# Side-chain swaps in a nanobody against a DUF4269 protein

The target is a DUF4269 domain-containing protein from Cytophagales.

Target sequence: MIDFLNLAYLRNGSAPQQLAFRELVHLRLMERLARWDPLLVGTVPIGIDVSGSDLDVICEVDDFEEFAQVVERFYGQQPAFCLTHKKIRDRWCIVASFQGEHFPVELFGQAVPTQGQYAYRHMLVEHRLLEELGDAFRQQIVALKKAGYKTEPAFAKVLGLEGDPYEILLSLEK

Starting nanobody, numbered sequentially along the chain: QVQLQESGGGLVQPGGSLRLSCAASGTTVSRVNLGWYRQAPGKERELVASIFRSGATFYAESVEGRFTISRDNVKNTLYLQMNSLKPEDTAMYYCRDYFDDSWGQGTQVTVSS

Predicted structure:
């Protein structure tokens, strides 16, 4: 339904989605990160964001030092700028965060094609479930997120799924 | 070495259309991240549209809905379809390979009544 590979849906979407598009343009994120195959993911694209939700941009990054230098050059002066290397699910990644004009921003780099990263795959499954199961399901997810649940655990809880939420949701891919 | 050659520019009336081409060598357009930029006289080069190897696209707000970036893997060519052209679209248009930071020589687009 929505083509998440083209950001036009943000311009015609909810107020937070329109604001997200303006933030991406203002920060020039898609342009400045263009060599790393950037994709916008997370809750804003699928309309389950809550107060304080981030803009999440994932990137395919092989050379972490080069990525870090570019990100620090462009965004190192932004409020709350932080850049860390860490290991998640046995893979090294680089995470930068800072405060934008309208949103907290998180940049995530990993040596995996962006359409193959968990964040994108999760977003696609979550979007499909929101469309198929309708407004009552969406309201349940948002309520859990407002209560402090992270997104994937919230989906697993409402669906009655057991096990690691981040793995079990991927089993629902079509 | 990546080499990029633009073509398809010209003079067109407002409301008209053009399709720009960027022939690539030394790289494969389906495997790299590419963009179209433009530069009007006295102004800085600005992004028009990007296409990523993932298939994702991004457009400048001023061209969204009017321009379409695409690529042809058989011809190894990047395209910019420009519809509903306006005088403010008048500029030299360049293609760019983001990884190698390579640029073409440019093709002129002039929109004039």
């Amino acid at each position: 339904m929505i083509d998440f590979l083209n950001l036009a849906y943000l311009r015609n979407g909810s107020a937070p989605q329109q604001l997200a598009f303006r933030e991406l343009v203002h920060l020039r994120l898609m342009e400045r990160l263009a060599r790393w195959d950037p994709l916008l993911v997370g809750t804003v694209p699928i309309g389950i964001d809550v107060s304080g939700s981030d803009l999440d941009v994932i990137c395919e990054v092989d050379d972490f030092e080069e990525f870090a230098q570019v990100v620090e050059r462009f965004y190192g002066q932004q409020p709350a700028f932080c850049l860390t290397h860490k290991k998640i699910r046995d893979r090294w990644c680089i995470v930068a965060s800072f405060q934008g004009e309208h949103f907290p921003v998180e940049l995530f780099g990993q040596a995996v094609p962006t359409q193959g990263q968990y964040a994108y795959r999760h977003m696609l499954v979550e979007h499909r479930l929101l469309e198929e199961l309708g407004d009552a399901f969406r309201q349940q997810i948002v309520a859990l997120k407002k209560a402090g649940y992270k997104t994937e655990p919230a989906f697993a809880k409402v669906l009655g799924l057991e096990g690691d939420p981040y793995e079990i949701l991927l089993s629902l891919e079509k | 070495q990546v080499q990029l050659q633009e073509s398809g520019g010209g003079l067109v009336q407002p409301g008209g259309s053009l399709r720009l081409s960027c022939a690539a060598s030394g790289t494969t357009v389906s495997r790299v991240n590419l963009g179209w930029y433009r530069q009007a006289p006295g102004k800085e080069r600005e992004l028009v549209a990007s296409i990523f190897r993932s298939g994702a696209t991004f457009y400048a707000e001023s061209v969204e809905g009017r321009f379409t970036i695409s690529r042809d893997n058989v011809k190894n060519t990047l395209y910019l379809q420009m519809n509903s052209l306006k005088p403010e679209d008048t500029a030299m248009y360049y293609c760019r390979d983001y990884f190698d930071d390579s640029w073409g020589q440019g093709t002129q687009v002039t929109v004039s009544s």

All structures and outcomes here are computed predictions, untested by experiment.

## Trial 1: R53K/T57I

The binder bearing R53K/T57I is predicted to engage the target more tightly than the starting design does. Both CDR2 positions keep their contacts: K53 lies against target D37 and forms a salt bridge with target E60, while I57 hydrogen-bonds to target L5, backbone to backbone. Binder N33 newly touches target D37. Neither swap can be credited alone, and both carry forward into the template, the best design so far.

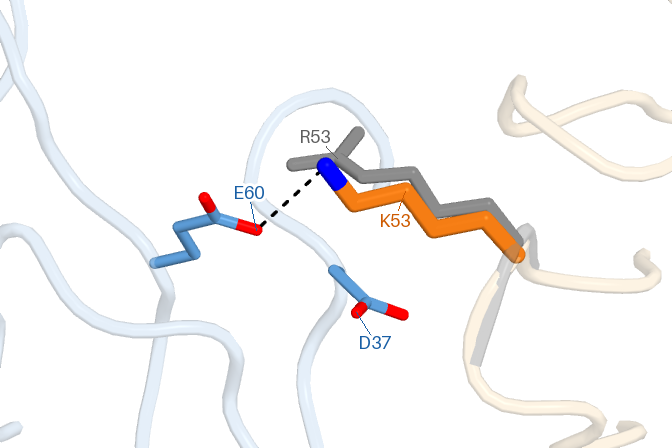
R53K beside target D37 and E60, with the old side chain gray, the new one orange and target residues blue. These views use one predicted model apiece and draw its polar contacts as dashes; the text goes by what most predictions agree on, which may be fewer bonds.

## Trial 2: Y98D/F99L

According to the prediction, Y98D/F99L makes the binder much worse at holding the target. In the template's CDR3, Y98 rests on target A34 and R35, and F99 only grazes that arginine. The variant cannot be placed reliably; trading a broad ring for a small acid may contribute.

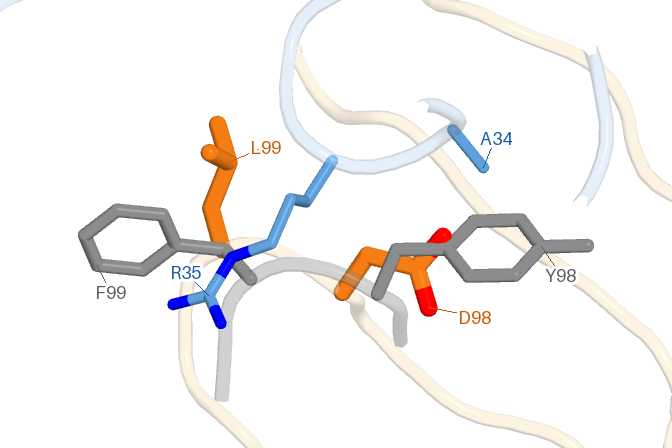
Y98D/F99L with target A34 and R35.

## Trial 3: N33M/S54P

Relative to the template, N33M/S54P gives a far poorer predicted binder. N33, in CDR1, hydrogen-bonds to the backbone of target A34 and R35, while S54, in CDR2, bonds to target D37 and Q115. Neither new side chain offers a comparable polar group, which may be why no convincing complex emerges.

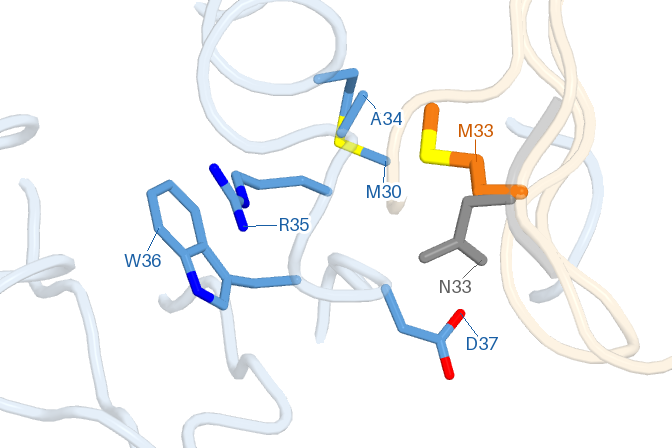
N33M overlaid on the template's pose, near target A34, R35 and D37.

## Trial 4: A56I

Taken alone, the A56I variant is expected to bind far less tightly than the template. The methyl group of binder A56, in CDR2, sits against target L5. With isoleucine the binding mode becomes uncertain, suggesting little room for a branched side chain.

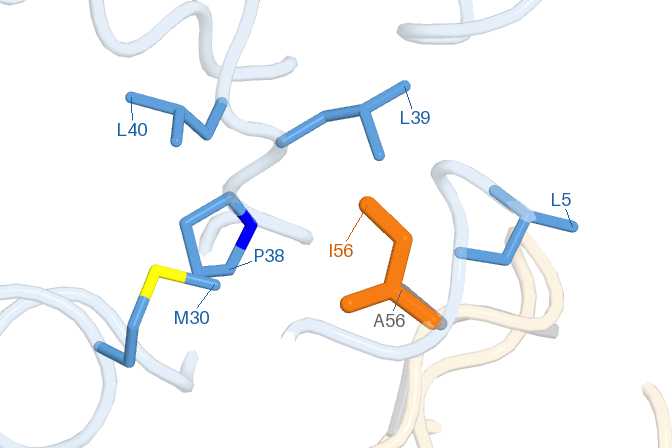
A56I overlaid on the template's pose, near target L5, P38 and L39.

## Trial 5: K53R

The binder bearing K53R is modelled as engaging the target less tightly than the template does. Arginine keeps the contacts with target D37 and E60, but binder N33 loses its bond to target R35 and its packing against D37. Since binder I57 stays, this reversal isolates an advantage for lysine, perhaps because its smaller tip lets N33 settle closer.

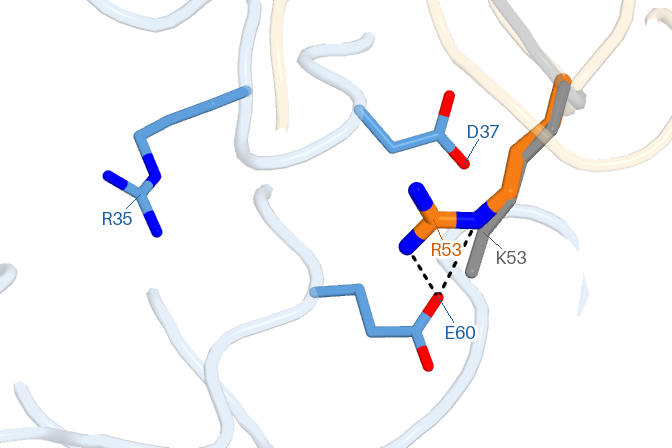
K53R with target R35, D37 and E60.

## Trial 6: S54A

The prediction has S54A making the binder much worse at holding the target. Alanine preserves the contacts with target Q115, but both the side-chain and backbone hydrogen bonds to target D37 disappear. Binder N33 also lets go of target R35 and D37, so the serine hydroxyl seems to support a wider polar network.

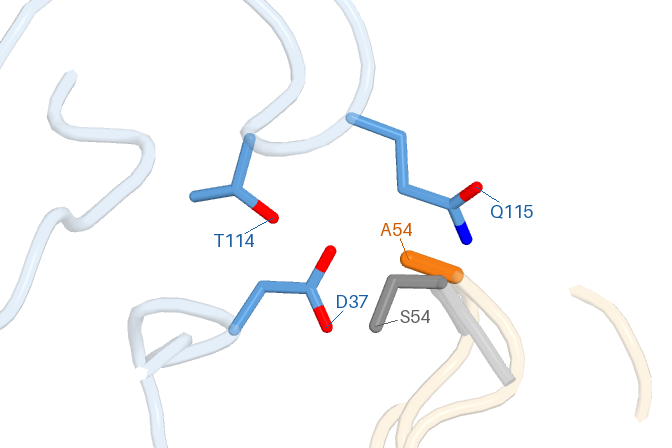
S54A with target D37, T114 and Q115.

## Trial 7: Y98F

Compared with the template, Y98F yields a far poorer binder in the model. The ring still lies on target A34 and R35, yet binder N33 loses its bond to target R35, and binder N33 and F52 both lose contact with target D37. No hydrogen bond is seen for the tyrosine hydroxyl, so why its removal has these effects is unclear.

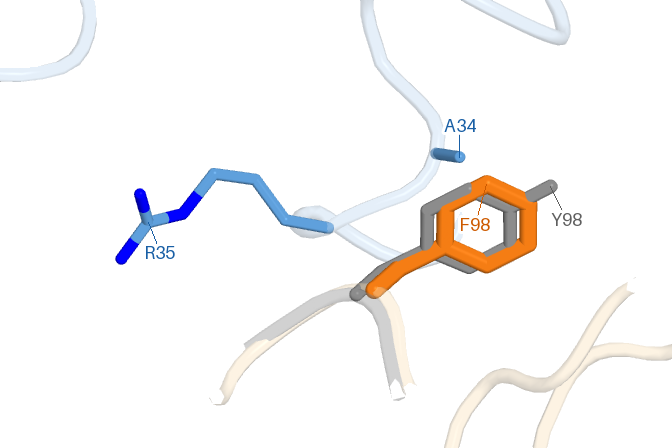
Y98F with target A34 and R35.

## Trial 8: S54R/A56P

The S54R/A56P variant is expected to bind far less tightly than the template. It has no dependable placement. Arginine replaces the hydroxyl that bonds to target D37, and proline constrains the loop beside target L5. An opposite charge near D37 sounds attractive, but bulk or backbone strain could outweigh it.

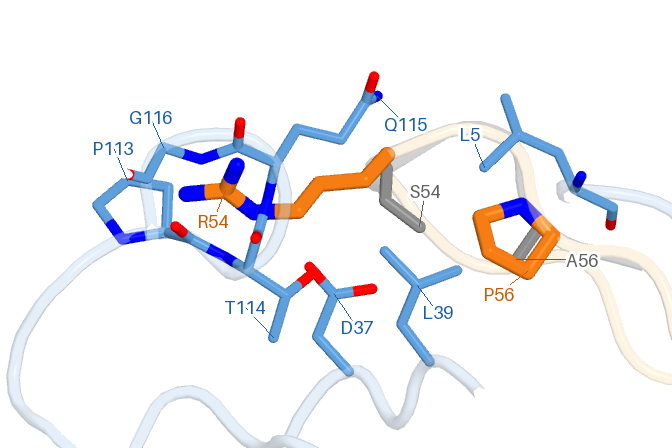
S54R/A56P overlaid on the template's pose, near target L5, D37 and Q115.

## Trial 9: F52L/F58S

With F52L/F58S, the binder's computed grip is much weaker than the template's. In CDR2, F52 covers target A34, D37 and P38, and F58 covers target L7 and M30. Removing both rings probably sacrifices too much nonpolar packing, and the model finds no reliable fit.

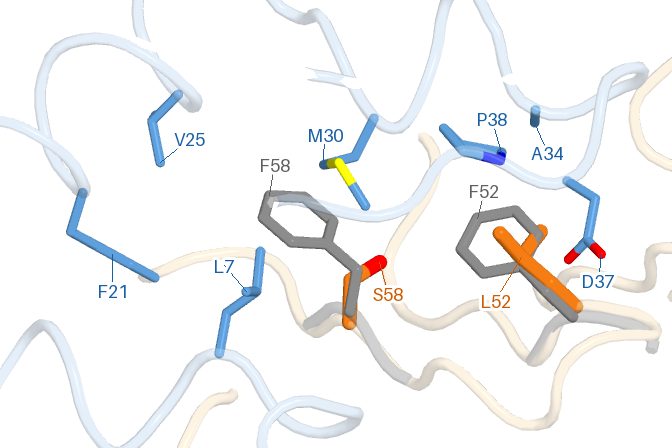
F52L/F58S overlaid on the template's pose, near target L7, M30, A34 and P38.

## Trial 10: F52M

According to the prediction, F52M leaves the binder far worse at holding the target. Its position on the target becomes uncertain. Methionine is hydrophobic, but a flexible chain apparently cannot replace a flat ring against target A34, D37 and P38.

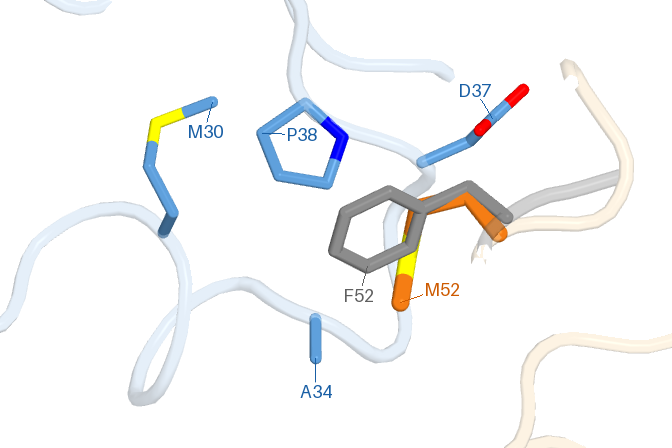
F52M with target M30, A34, D37 and P38.

## Trial 11: Y98L

Relative to the template, Y98L makes a much poorer predicted binder. No trustworthy complex shows whether leucine reaches target A34 and R35 as tyrosine does. Together with Y98F, this suggests that hydrophobicity alone is insufficient here.

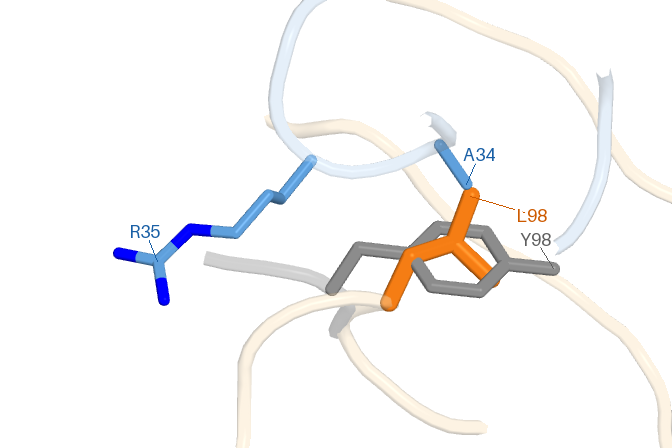
Y98L overlaid on the template's pose, near target A34 and R35.

## Trial 12: F52H

On its own, F52H is expected to loosen binding greatly compared with the template. The variant finds no well-defined pose. Histidine retains a ring, but a smaller, more polar one that probably suits target A34 and P38 less well.

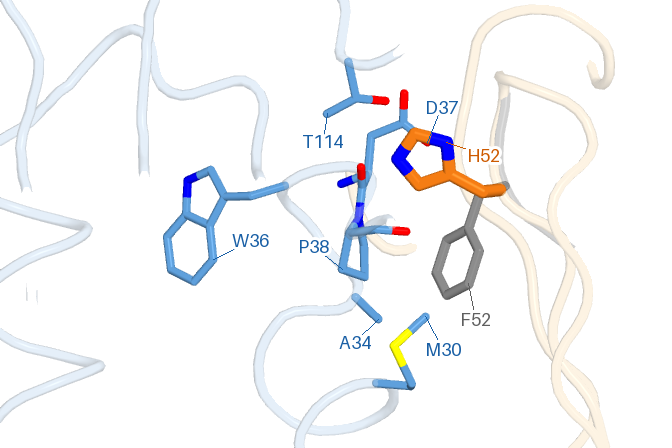
F52H overlaid on the template's pose, near target A34, D37 and P38.

## Trial 13: K53G/F99M

The binder bearing K53G/F99M is predicted to engage the target about as tightly as the template does. Glycine gives up the salt bridge to target E60 and only brushes target D37. Meanwhile, M99 packs against target R35 and adds a backbone hydrogen bond to it. Binder F58 also reaches target F21, and framework E61 pairs with target R11. Gains may offset losses, and the template stays unchanged.

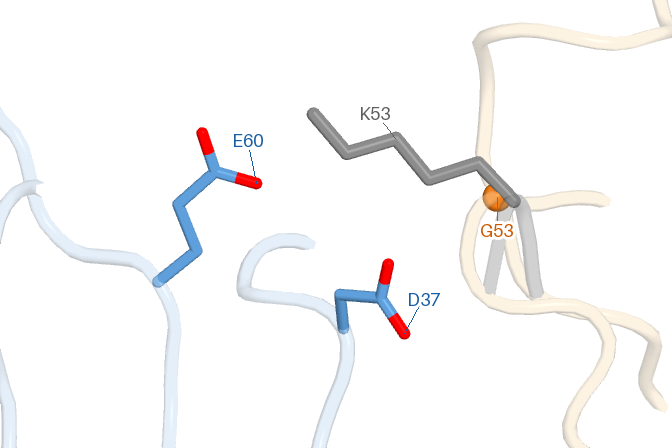
K53G with target D37 and E60.

## Trial 14: S54A/F58I

In the model, S54A/F58I makes the binder much worse at holding the target. The hydroxyl facing target D37 and the ring facing target L7 and M30 are both gone, and no credible pose remains. S54A is already costly alone, so isoleucine's share is unknown.

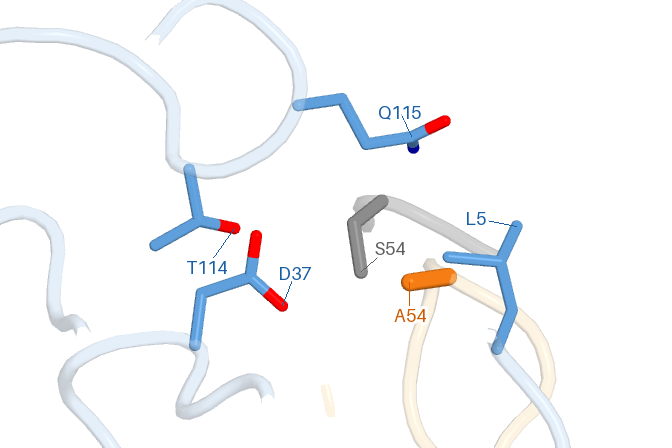
S54A with target L5, D37, T114 and Q115.

## Trial 15: F58N

Against the template, F58N gives a far poorer predicted binder. The complex is too uncertain to interpret, but a short polar amide is a plausible mismatch for the greasy side chains of target L7 and M30, where the phenyl ring sits.

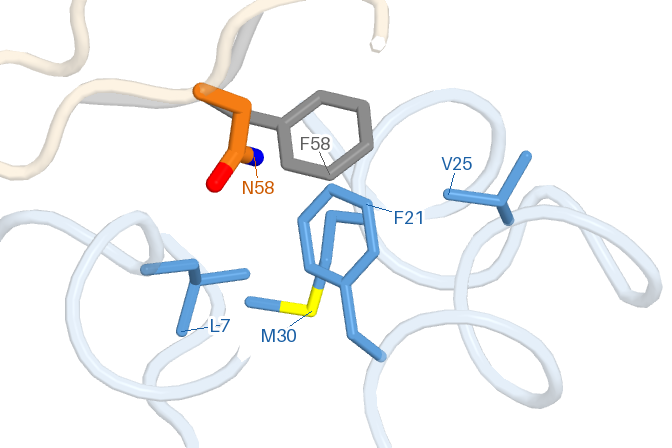
F58N with target L7, F21, V25 and M30.

## Trial 16: F52M/A56W

The F52M/A56W variant is expected to bind far less tightly than the template. Like F52M alone, it cannot be positioned with confidence. Tryptophan does not make up for losing the ring over target A34, D37 and P38, and it may crowd target L5.

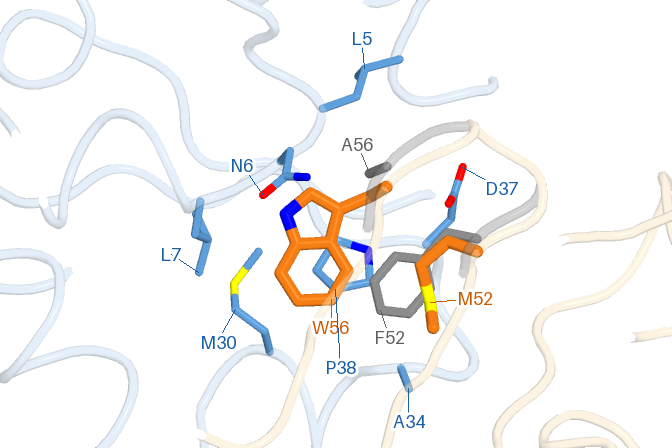
F52M/A56W with target L5, A34, D37 and P38.

## Trial 17: F99N

The binder bearing F99N is predicted to engage the target far more tightly than the template does. Where phenylalanine merely skims target R35, asparagine hydrogen-bonds to its backbone. Binder N33 gains packing against target A34, and binder F52 against target M30, suggesting that the smaller residue lets the loops seat more closely. F99N joins the template.

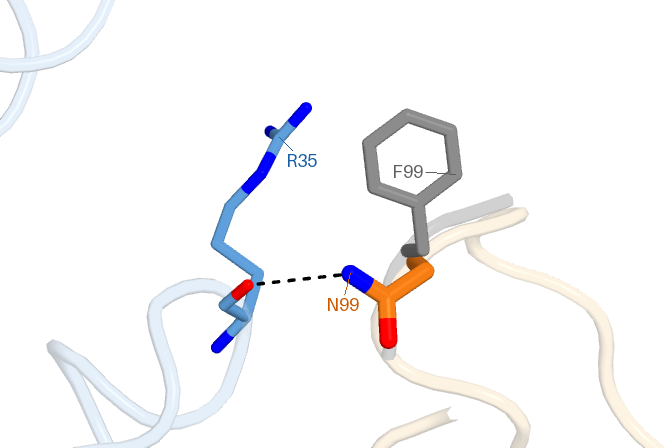
F99N with target R35.

## Trial 18: S54A/I57Y

According to the prediction, S54A/I57Y holds the target much less well than the updated template. Y57 keeps the backbone bond to target L5, adds a hydrogen bond to target D3 and leans on target N6. A54 retains backbone bonds to target D37 and Q115, but the hydroxyl's bond to D37 is lost, as is binder F52's contact there. Given the result for S54A alone, the missing hydroxyl is the likelier cause.

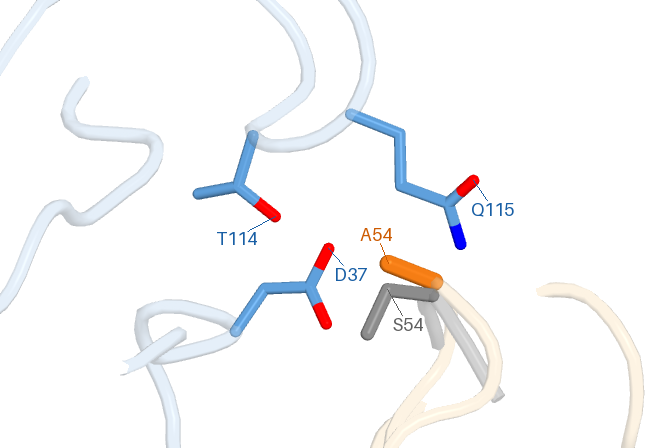
S54A with target D37, T114 and Q115.

## The design with R53K/T57I/F99N

The best design overall carries R53K/T57I/F99N. It is predicted to bind far better than the starting nanobody, with a confidently modelled interface.

Final sequence: QVQLQESGGGLVQPGGSLRLSCAASGTTVSRVNLGWYRQAPGKERELVASIFKSGAIFYAESVEGRFTISRDNVKNTLYLQMNSLKPEDTAMYYCRDYNDDSWGQGTQVTVSS

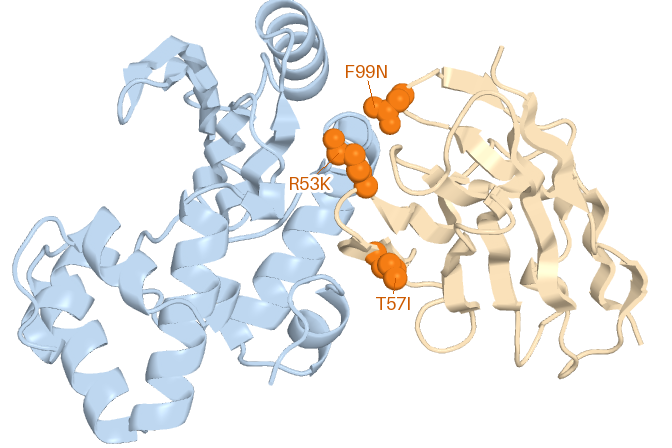
The final complex, with the target pale blue, the binder pale orange and the R53K/T57I/F99N side chains as orange spheres.

## What this target wants from a binder

The predictions favor compact hydrogen-bonding side chains along target residues 34 to 37. Binder N33 bonds to the backbone of target A34 and R35, binder N99 to that of R35, and binder S54 to target D37 and Q115.

They also favor specific aromatics: binder F52 over target M30, A34, D37 and P38, binder F58 over target L7 and M30, and binder Y98, hydroxyl included, over target A34 and R35. Binder position 56 does best as a small alanine against target L5.

Lysine is preferred to arginine at binder position 53, although its salt bridge to target E60 appears replaceable by gains elsewhere. Binder position 57 holds target L5 through its backbone, with no established side-chain preference.

The models argue against replacing those three rings, removing the S54 hydroxyl, enlarging A56, or leaving a bulky ring at position 99 where a small amide can bond.